User: The target is Carrier domain-containing protein, with this sequence: MTTHELTTDALTAEVIALVQRTAPDLEGDIDADSSFEELGMDSLTRVDLLAAVEKNYSLSVPDETVAELLRVRDVVAFLATAKAEV

The starting binder is a nanobody, numbered sequentially along its chain: QVQLVESGGGLVQAGGSLRLSCAVSGRISDDAVMGWFRQAPGKEREFVAGIIWGNGPPYVADSAKGRFTISRDNAKNSVYLQMDSLKPEDTALYYCAAMDGFGFGDWVNPDDWDYWGQGTQVTVSS

Predicted starting complex, target first:
Amino acid sequence: MTTHELTTDALTAEVIALVQRTAPDLEGDIDADSSFEELGMDSLTRVDLLAAVEKNYSLSVPDETVAELLRVRDVVAFLATAKAEV
Amino acid sequence: QVQLVESGGGLVQAGGSLRLSCAVSGRISDDAVMGWFRQAPGKEREFVAGIIWGNGPPYVADSAKGRFTISRDNAKNSVYLQMDSLKPEDTALYYCAAMDGFGFGDWVNPDDWDYWGQGTQVTVSS
């Protein structure tokens, strides 16, 4: 069993889709290196993103992990790990 | 229930272009992933490209990067695959597919896709 079947590019597309839904007023391209702070996402918007992630992936994000999710790739890395443990 | 009908296949010379279309009927969620797979004779189905129905960027397999572009037109209930710089190795039966939601499925794994078209043949001559 390998994690190669959980491609980072596909997870990145999914997370970007959730960011766009949570913050529909964002302009410009969003990629894996996009920082939520630099995108202008306030704390309420970030809570909404987290809720969408938990719902779409049927998981809970530990409170201590939330502080470490600063950019798109941080969420992708968390999801890649969480999906591999299932 | 969702039905997918592909069109646009045909015979083309190497270096040429084709545009495949996939007409979607039935209800499809904004969370659904639409994609293209291909199957050459004697080989397993191979992921080519995917895009989330509602929003989000596309994902294109490495073998097709820079040559193929996937797009969606939600108003026409359609997904397209623009194929440029075609090679004989691209010869295959091309399938439109849909995954009902994202999160648990692996886009490159055909077994995780819920709906499939009947396929349209693309033949690239040298």

Reply: All structures and binding effects discussed here are computed predictions, not experimental findings.

User: Suppose F102Y is present in the binder. Does it become a poorer binder?

Reply: Yes, it is predicted to be poorer. In CDR3, F102 rests against the target's E14, L18 and N56. Tyrosine loses L18, although the binder's G105 gains a backbone hydrogen bond to target E14. The added hydroxyl may suit this partly nonpolar spot poorly. The starting design remains the running best.

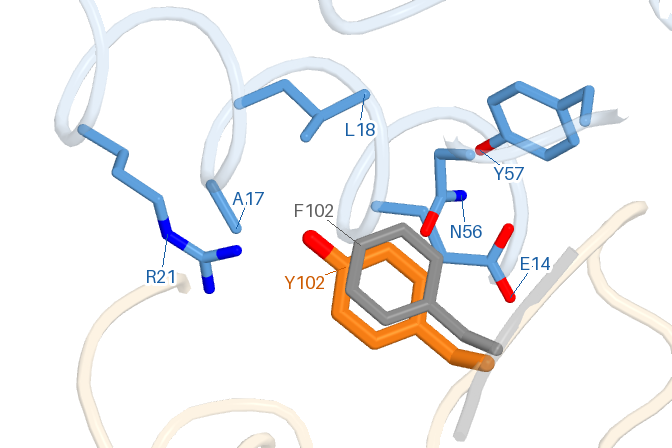
F102Y, with the old side chain gray, the new one orange, and target residues including E14, L18 and N56 blue. Throughout, dashed lines are the polar contacts of just the one model drawn; a bond that most other predictions lack is treated as absent in the text.

User: Are D30I and Y59I together harmful or helpful?

Reply: Helpful, the predictions suggest, and this mutant becomes the running best. In CDR1, I30 lies against target R21, replacing a backbone hydrogen bond. In CDR2, I59 keeps tyrosine's contacts with target D9 and A10 and adds A13. The binder's D31 gains a hydrogen bond to target N56, while its K65 loses a salt bridge to target D9. Neither change can be credited alone.

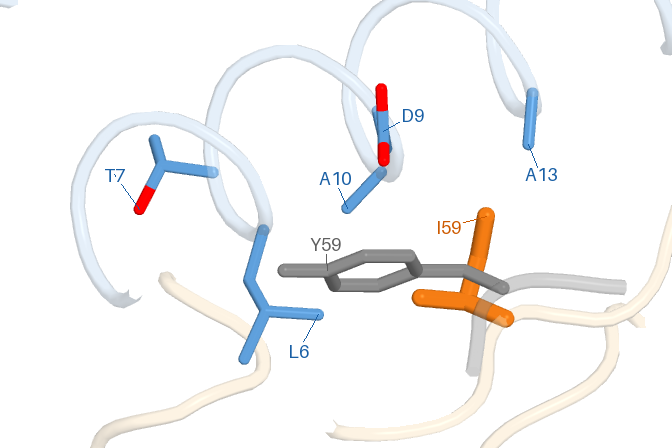
Y59I beside target D9, A10 and A13.

User: State how P57S alters the interaction with the target.

Reply: It leaves the modelled interaction about as strong. Proline in CDR2 sits against the target's helical A13 and I16, whereas serine only grazes A13. The binder also loses other contacts, including the backbone hydrogen bond from its G56 to target Q20. The contacts do not explain why this costs so little. The running best keeps proline.

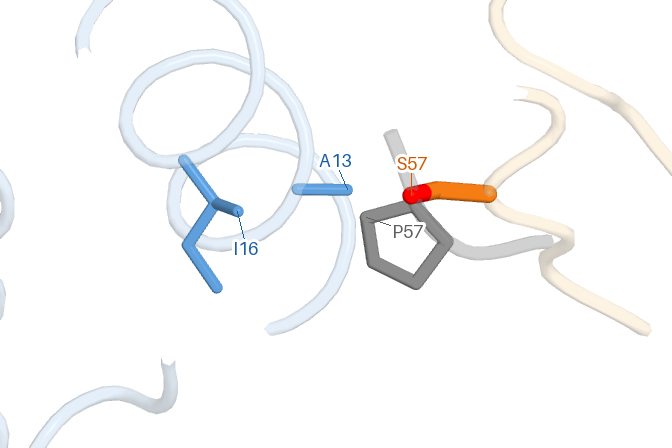
P57S beside target A13 and I16.

User: I wonder whether N55L with I59K makes this a weaker binder.

Reply: Yes, far weaker in the prediction, so neither is kept. In CDR2, N55 hydrogen-bonds to target Q20 and the backbone of A17, while the binder's I59 touches target D9, A10 and A13. The mutant cannot be placed reliably, so its contacts are unknown. Leucine's side chain cannot make asparagine's hydrogen bonds, but either change could be responsible.

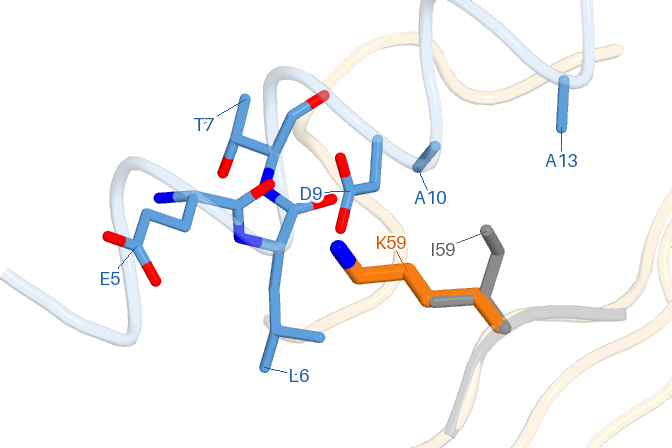
I59K laid onto the earlier design's pose, near target D9, A10 and A13.

User: Suppose the binder carries I30D and D106E. Is it a poorer binder?

Reply: No, it is expected to be about as good. D30 largely gives up the contact with target R21. In CDR3, D106 only brushes target T7, while the longer glutamate reaches target K83 and forms a salt bridge. The binder's G103 moves its backbone hydrogen bond from target K83 to E14. Gains and losses may cancel, and the running best stands.

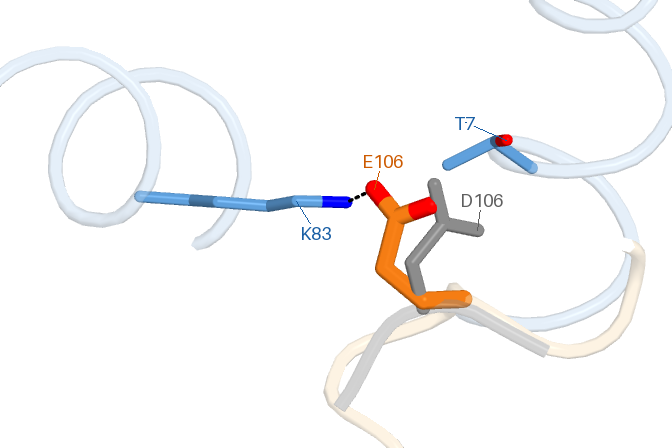
D106E with target T7 and K83.

User: Is G103Q harmful or helpful?

Reply: Neither, by the prediction. The backbone of this CDR3 residue bonds to target E14 instead of K83. The binder's K65 regains its salt bridge with target D9, but its D31 loses the hydrogen bond to target N56. The interface seems to rearrange without net benefit, and glycine stays.

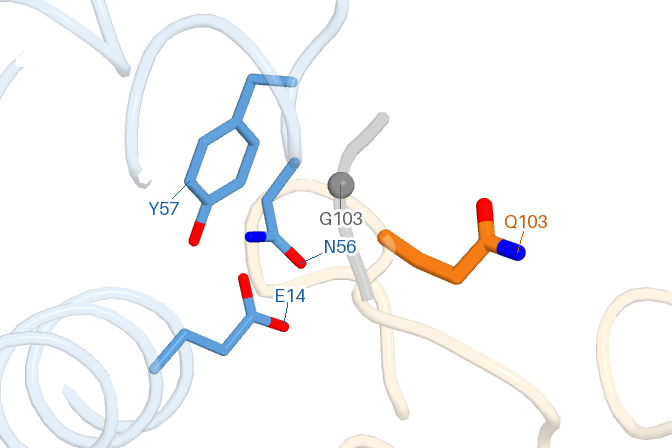
G103Q near target E14, N56 and Y57.

User: State how G56R and F104M together alter the interaction.

Reply: The computed interaction is greatly diminished, and both are dropped. In CDR2, R56 hydrogen-bonds to target Q20, as glycine's backbone does, and also touches A17. In CDR3, F104 lies against target Y57 and S58, whereas methionine meets Y57, L79 and K83 and bonds to E14 through its backbone. Meanwhile the binder's I30, D31 and N55 lose contacts with target R21, N56 and A17, respectively. Those losses may outweigh the gains, though the two changes cannot be separated.

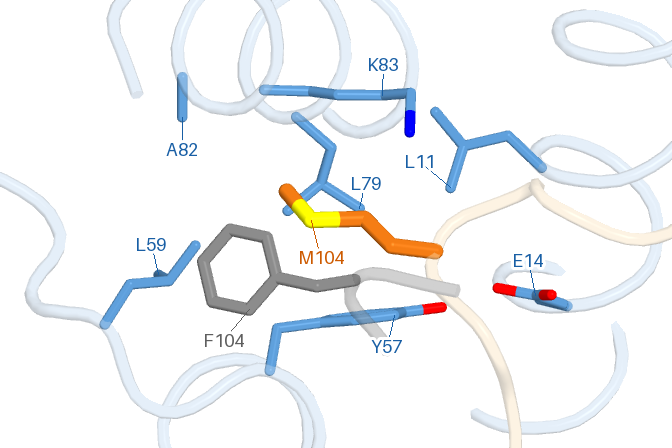
F104M among target E14, Y57, L79 and K83.

User: Might you tell me whether I59T weakens binding?

Reply: Predicted binding is stronger, in fact, and this mutant becomes the running best. Threonine keeps the contacts with target D9 and A10 but gives up A13. The binder's framework residue K65 recovers its salt bridge with target D9, while its F104 loses contact with target Y57. A small polar side chain may sit more comfortably beside the charged D9 and leave room for that bridge.

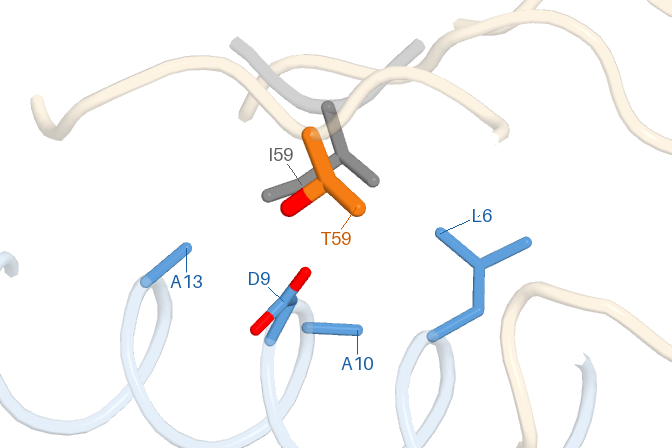
I59T beside target L6, D9, A10 and A13.

User: Suppose P57A is present. Does the binder become poorer?

Reply: Yes, much poorer as modelled, so proline stays. Alanine loses target I16 and scarcely reaches A13. The binder's I30 and N55 lose hydrogen bonds to target R21, and N55 also loses its bond to the target's A17 backbone, despite some new packing nearby. These lost bonds may matter, since the contacts at position 57 alone do not explain why serine is tolerated in the earlier design and alanine is not here.

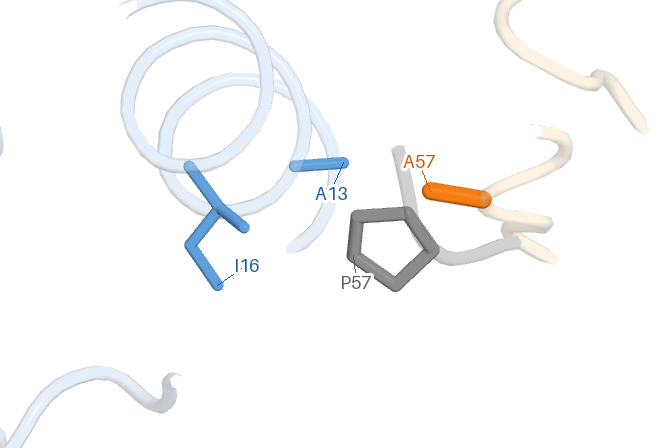
P57A with target A13 and I16.

User: Is P57M combined with D106H harmful or helpful?

Reply: Harmful, according to the prediction, and neither is carried forward. Methionine preserves proline's contacts with target A13 and I16. H106 trades a hydrogen bond to target T7 for packing against T7 and K83. The binder's I30 and N55 lose the same hydrogen bonds as with P57A. Proline's rigid ring may help position its neighbours, but histidine could share the blame.

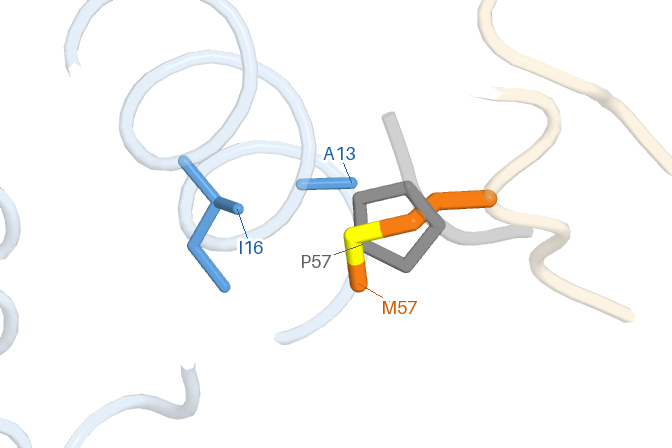
P57M next to target A13 and I16.

User: State how N55Q with W107E alters the interaction.

Reply: The predicted interaction is sharply diminished, and the running best is unchanged. N55 normally hydrogen-bonds to target A17, Q20 and R21, while W107 in CDR3 covers target A10 and E14 and hydrogen-bonds to E14. No dependable bound arrangement emerges for the mutant. Glutamine may be too long for asparagine's bonds, and glutamate would replace a broad ring with a negative charge beside the acidic E14. Either could contribute.

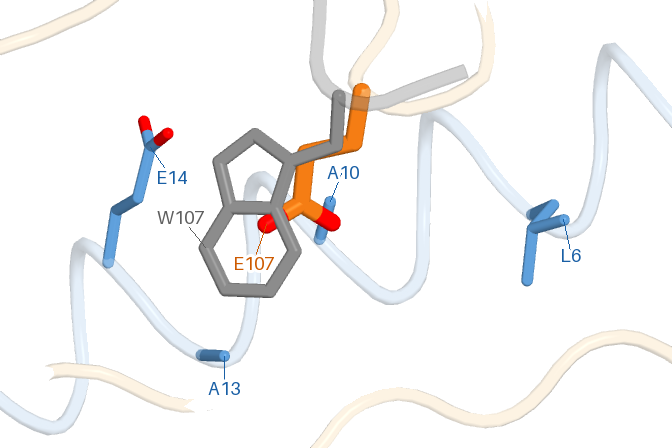
W107E laid onto the earlier design's pose, near target A10, A13 and E14.

User: I wonder if I52L makes this a weaker binder.

Reply: Yes, it is computed to be weaker. I52 in CDR2 contacts target E14, and leucine adds A13. However, the binder's I30 loses its hold on target R21, and its N55 loses the bond to the target's A17 backbone. Moving the side chain's branch point may nudge the neighbouring loops out of place. Isoleucine stays.

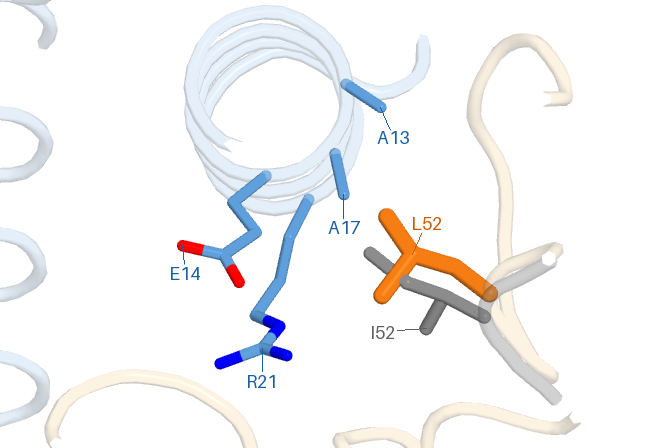
I52L with target A13, E14, A17 and R21.

User: Suppose F102G is introduced. Is the result a poorer binder?

Reply: Yes, a far poorer one is predicted, so phenylalanine stays. Glycine removes the ring that lies against target E14, L18 and N56, and the mutant's position on the target is uncertain. The likely costs are lost nonpolar surface and a floppier CDR3.

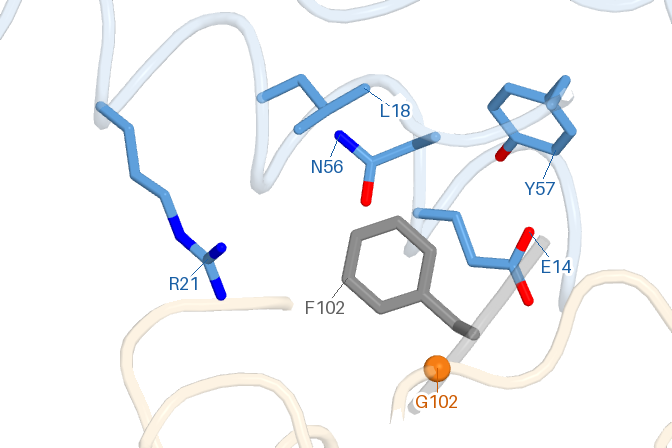
F102G laid onto the earlier design's pose, near target E14, L18 and N56.

User: Are F102Y and F104L together harmful or helpful?

Reply: Harmful, as modelled, and neither is kept. This time Y102 retains target E14 and L18 but loses N56. L104 touches target Y57 where phenylalanine touches S58, and the binder's D62 loses contact with target T2. In both mutants containing it, Y102 sheds part of phenylalanine's footprint, which suggests a poorer fit. Leucine's own effect is unresolved.

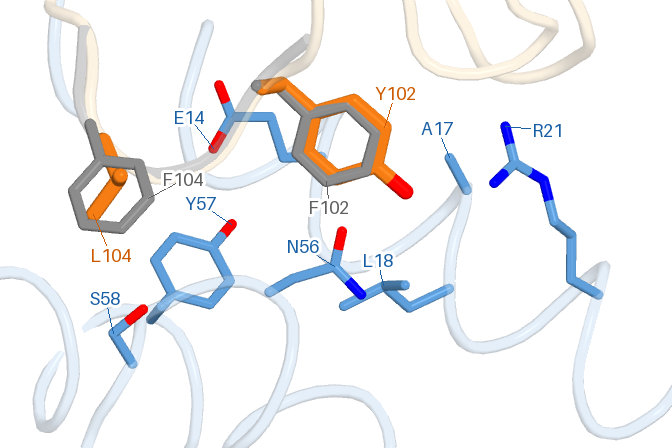
F102Y and F104L among target E14, L18, N56, Y57 and S58.

User: State how I30W with I52D alters the interaction.

Reply: The interaction is expected to be greatly diminished, so the running best stands. I30 lies against target R21 and bonds to it through the backbone, while the binder's I52 rests on target E14. The mutant has no trustworthy placement. Aspartate could repel E14, and tryptophan could crowd R21, but neither idea is tested alone.

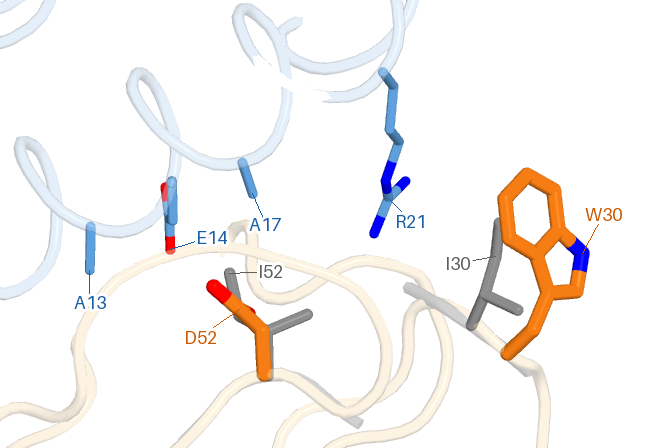
I30W and I52D laid onto the earlier design's pose, near target E14, A17 and R21.

User: Might you tell me whether N55L by itself weakens binding?

Reply: Yes, predicted binding is far weaker, and asparagine stays. Leucine touches target A17, Q20 and R21 but makes none of asparagine's hydrogen bonds to them. The binder's I30 also loses its backbone bond to target R21. Since the two side chains are similar in size, this site appears to need the polar amide. That could also account for much of the loss with N55L and I59K.

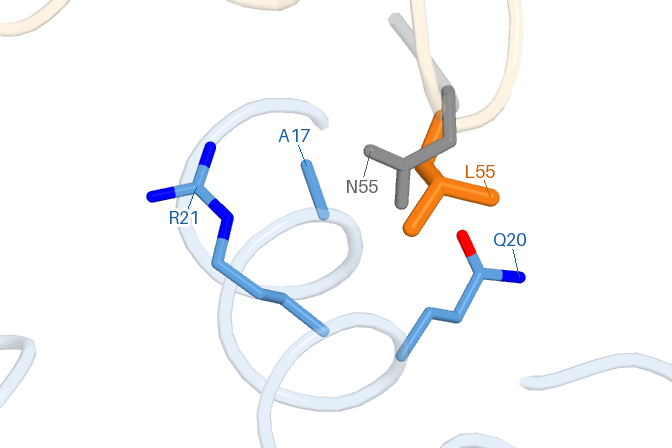
N55L beside target A17, Q20 and R21.

User: Suppose D31W and T59M are both present. Does the binder become poorer?

Reply: Yes, far poorer in the prediction, and neither is adopted. In CDR1, tryptophan replaces the salt bridge to target R21 with packing against L18 and R21. M59 keeps target D9 and A10 and adds L6. The binder's G103 and F104 lose their contacts with target K83 and S58, respectively. Extra nonpolar contact may not repay the lost charge pair, although the effect belongs to both changes together.

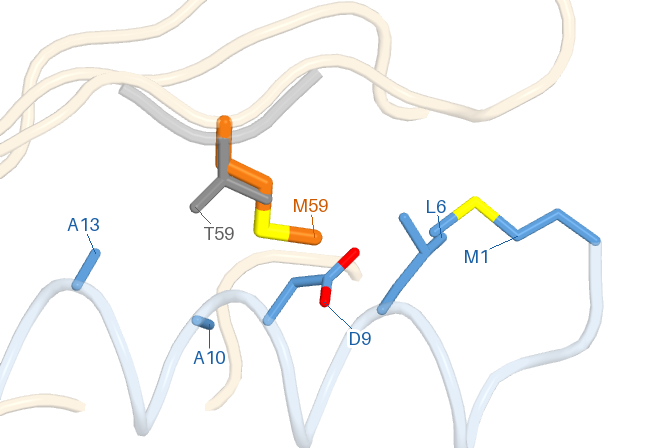
T59M near target L6, D9 and A10.

User: Which design is best overall?

Reply: The one carrying D30I and Y59T, the latter reached through I59. It is predicted to bind far better than the start, with a confidently modelled interface.

Its sequence is: QVQLVESGGGLVQAGGSLRLSCAVSGRISIDAVMGWFRQAPGKEREFVAGIIWGNGPPTVADSAKGRFTISRDNAKNSVYLQMDSLKPEDTALYYCAAMDGFGFGDWVNPDDWDYWGQGTQVTVSS

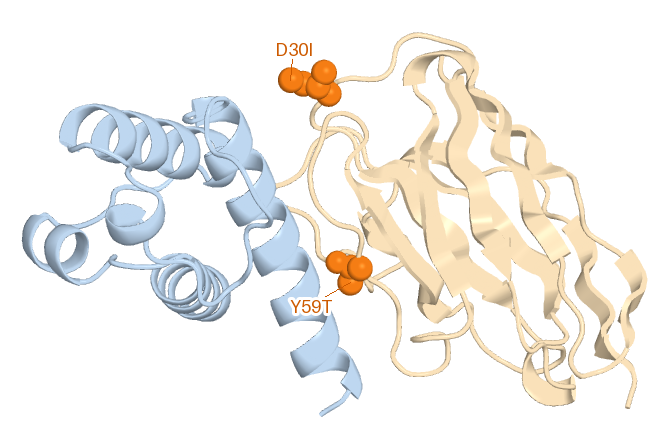
The whole final complex, with the target pale blue, the binder pale orange, and side chains that differ from the start as orange spheres.

User: What does this target want from a binder?

Reply: The predictions favor polar partners around the target's Q20 and R21: asparagine at binder position 55 for hydrogen bonds, the G56 backbone, and probably D31 for its salt bridge. Along the target helix from A10 to L18, they favor closely fitting nonpolar side chains, namely the binder's I52, P57 and F102, and probably W107, which is only changed as part of a pair.

At binder position 59 they favor a small polar threonine, with K65 pairing with target D9. The case for the binder's I30 is less certain, since reversing it alongside D106E makes little difference. Binder position 103 tolerates glutamine.

They argue against leucine at 52 or 55, alanine at 57, and tyrosine or glycine at 102. Paired changes also caution against acidic side chains facing target E14. Added packing tends to bring no predicted benefit when it costs the binder its hydrogen bonds or salt bridge around the target's A17 and R21.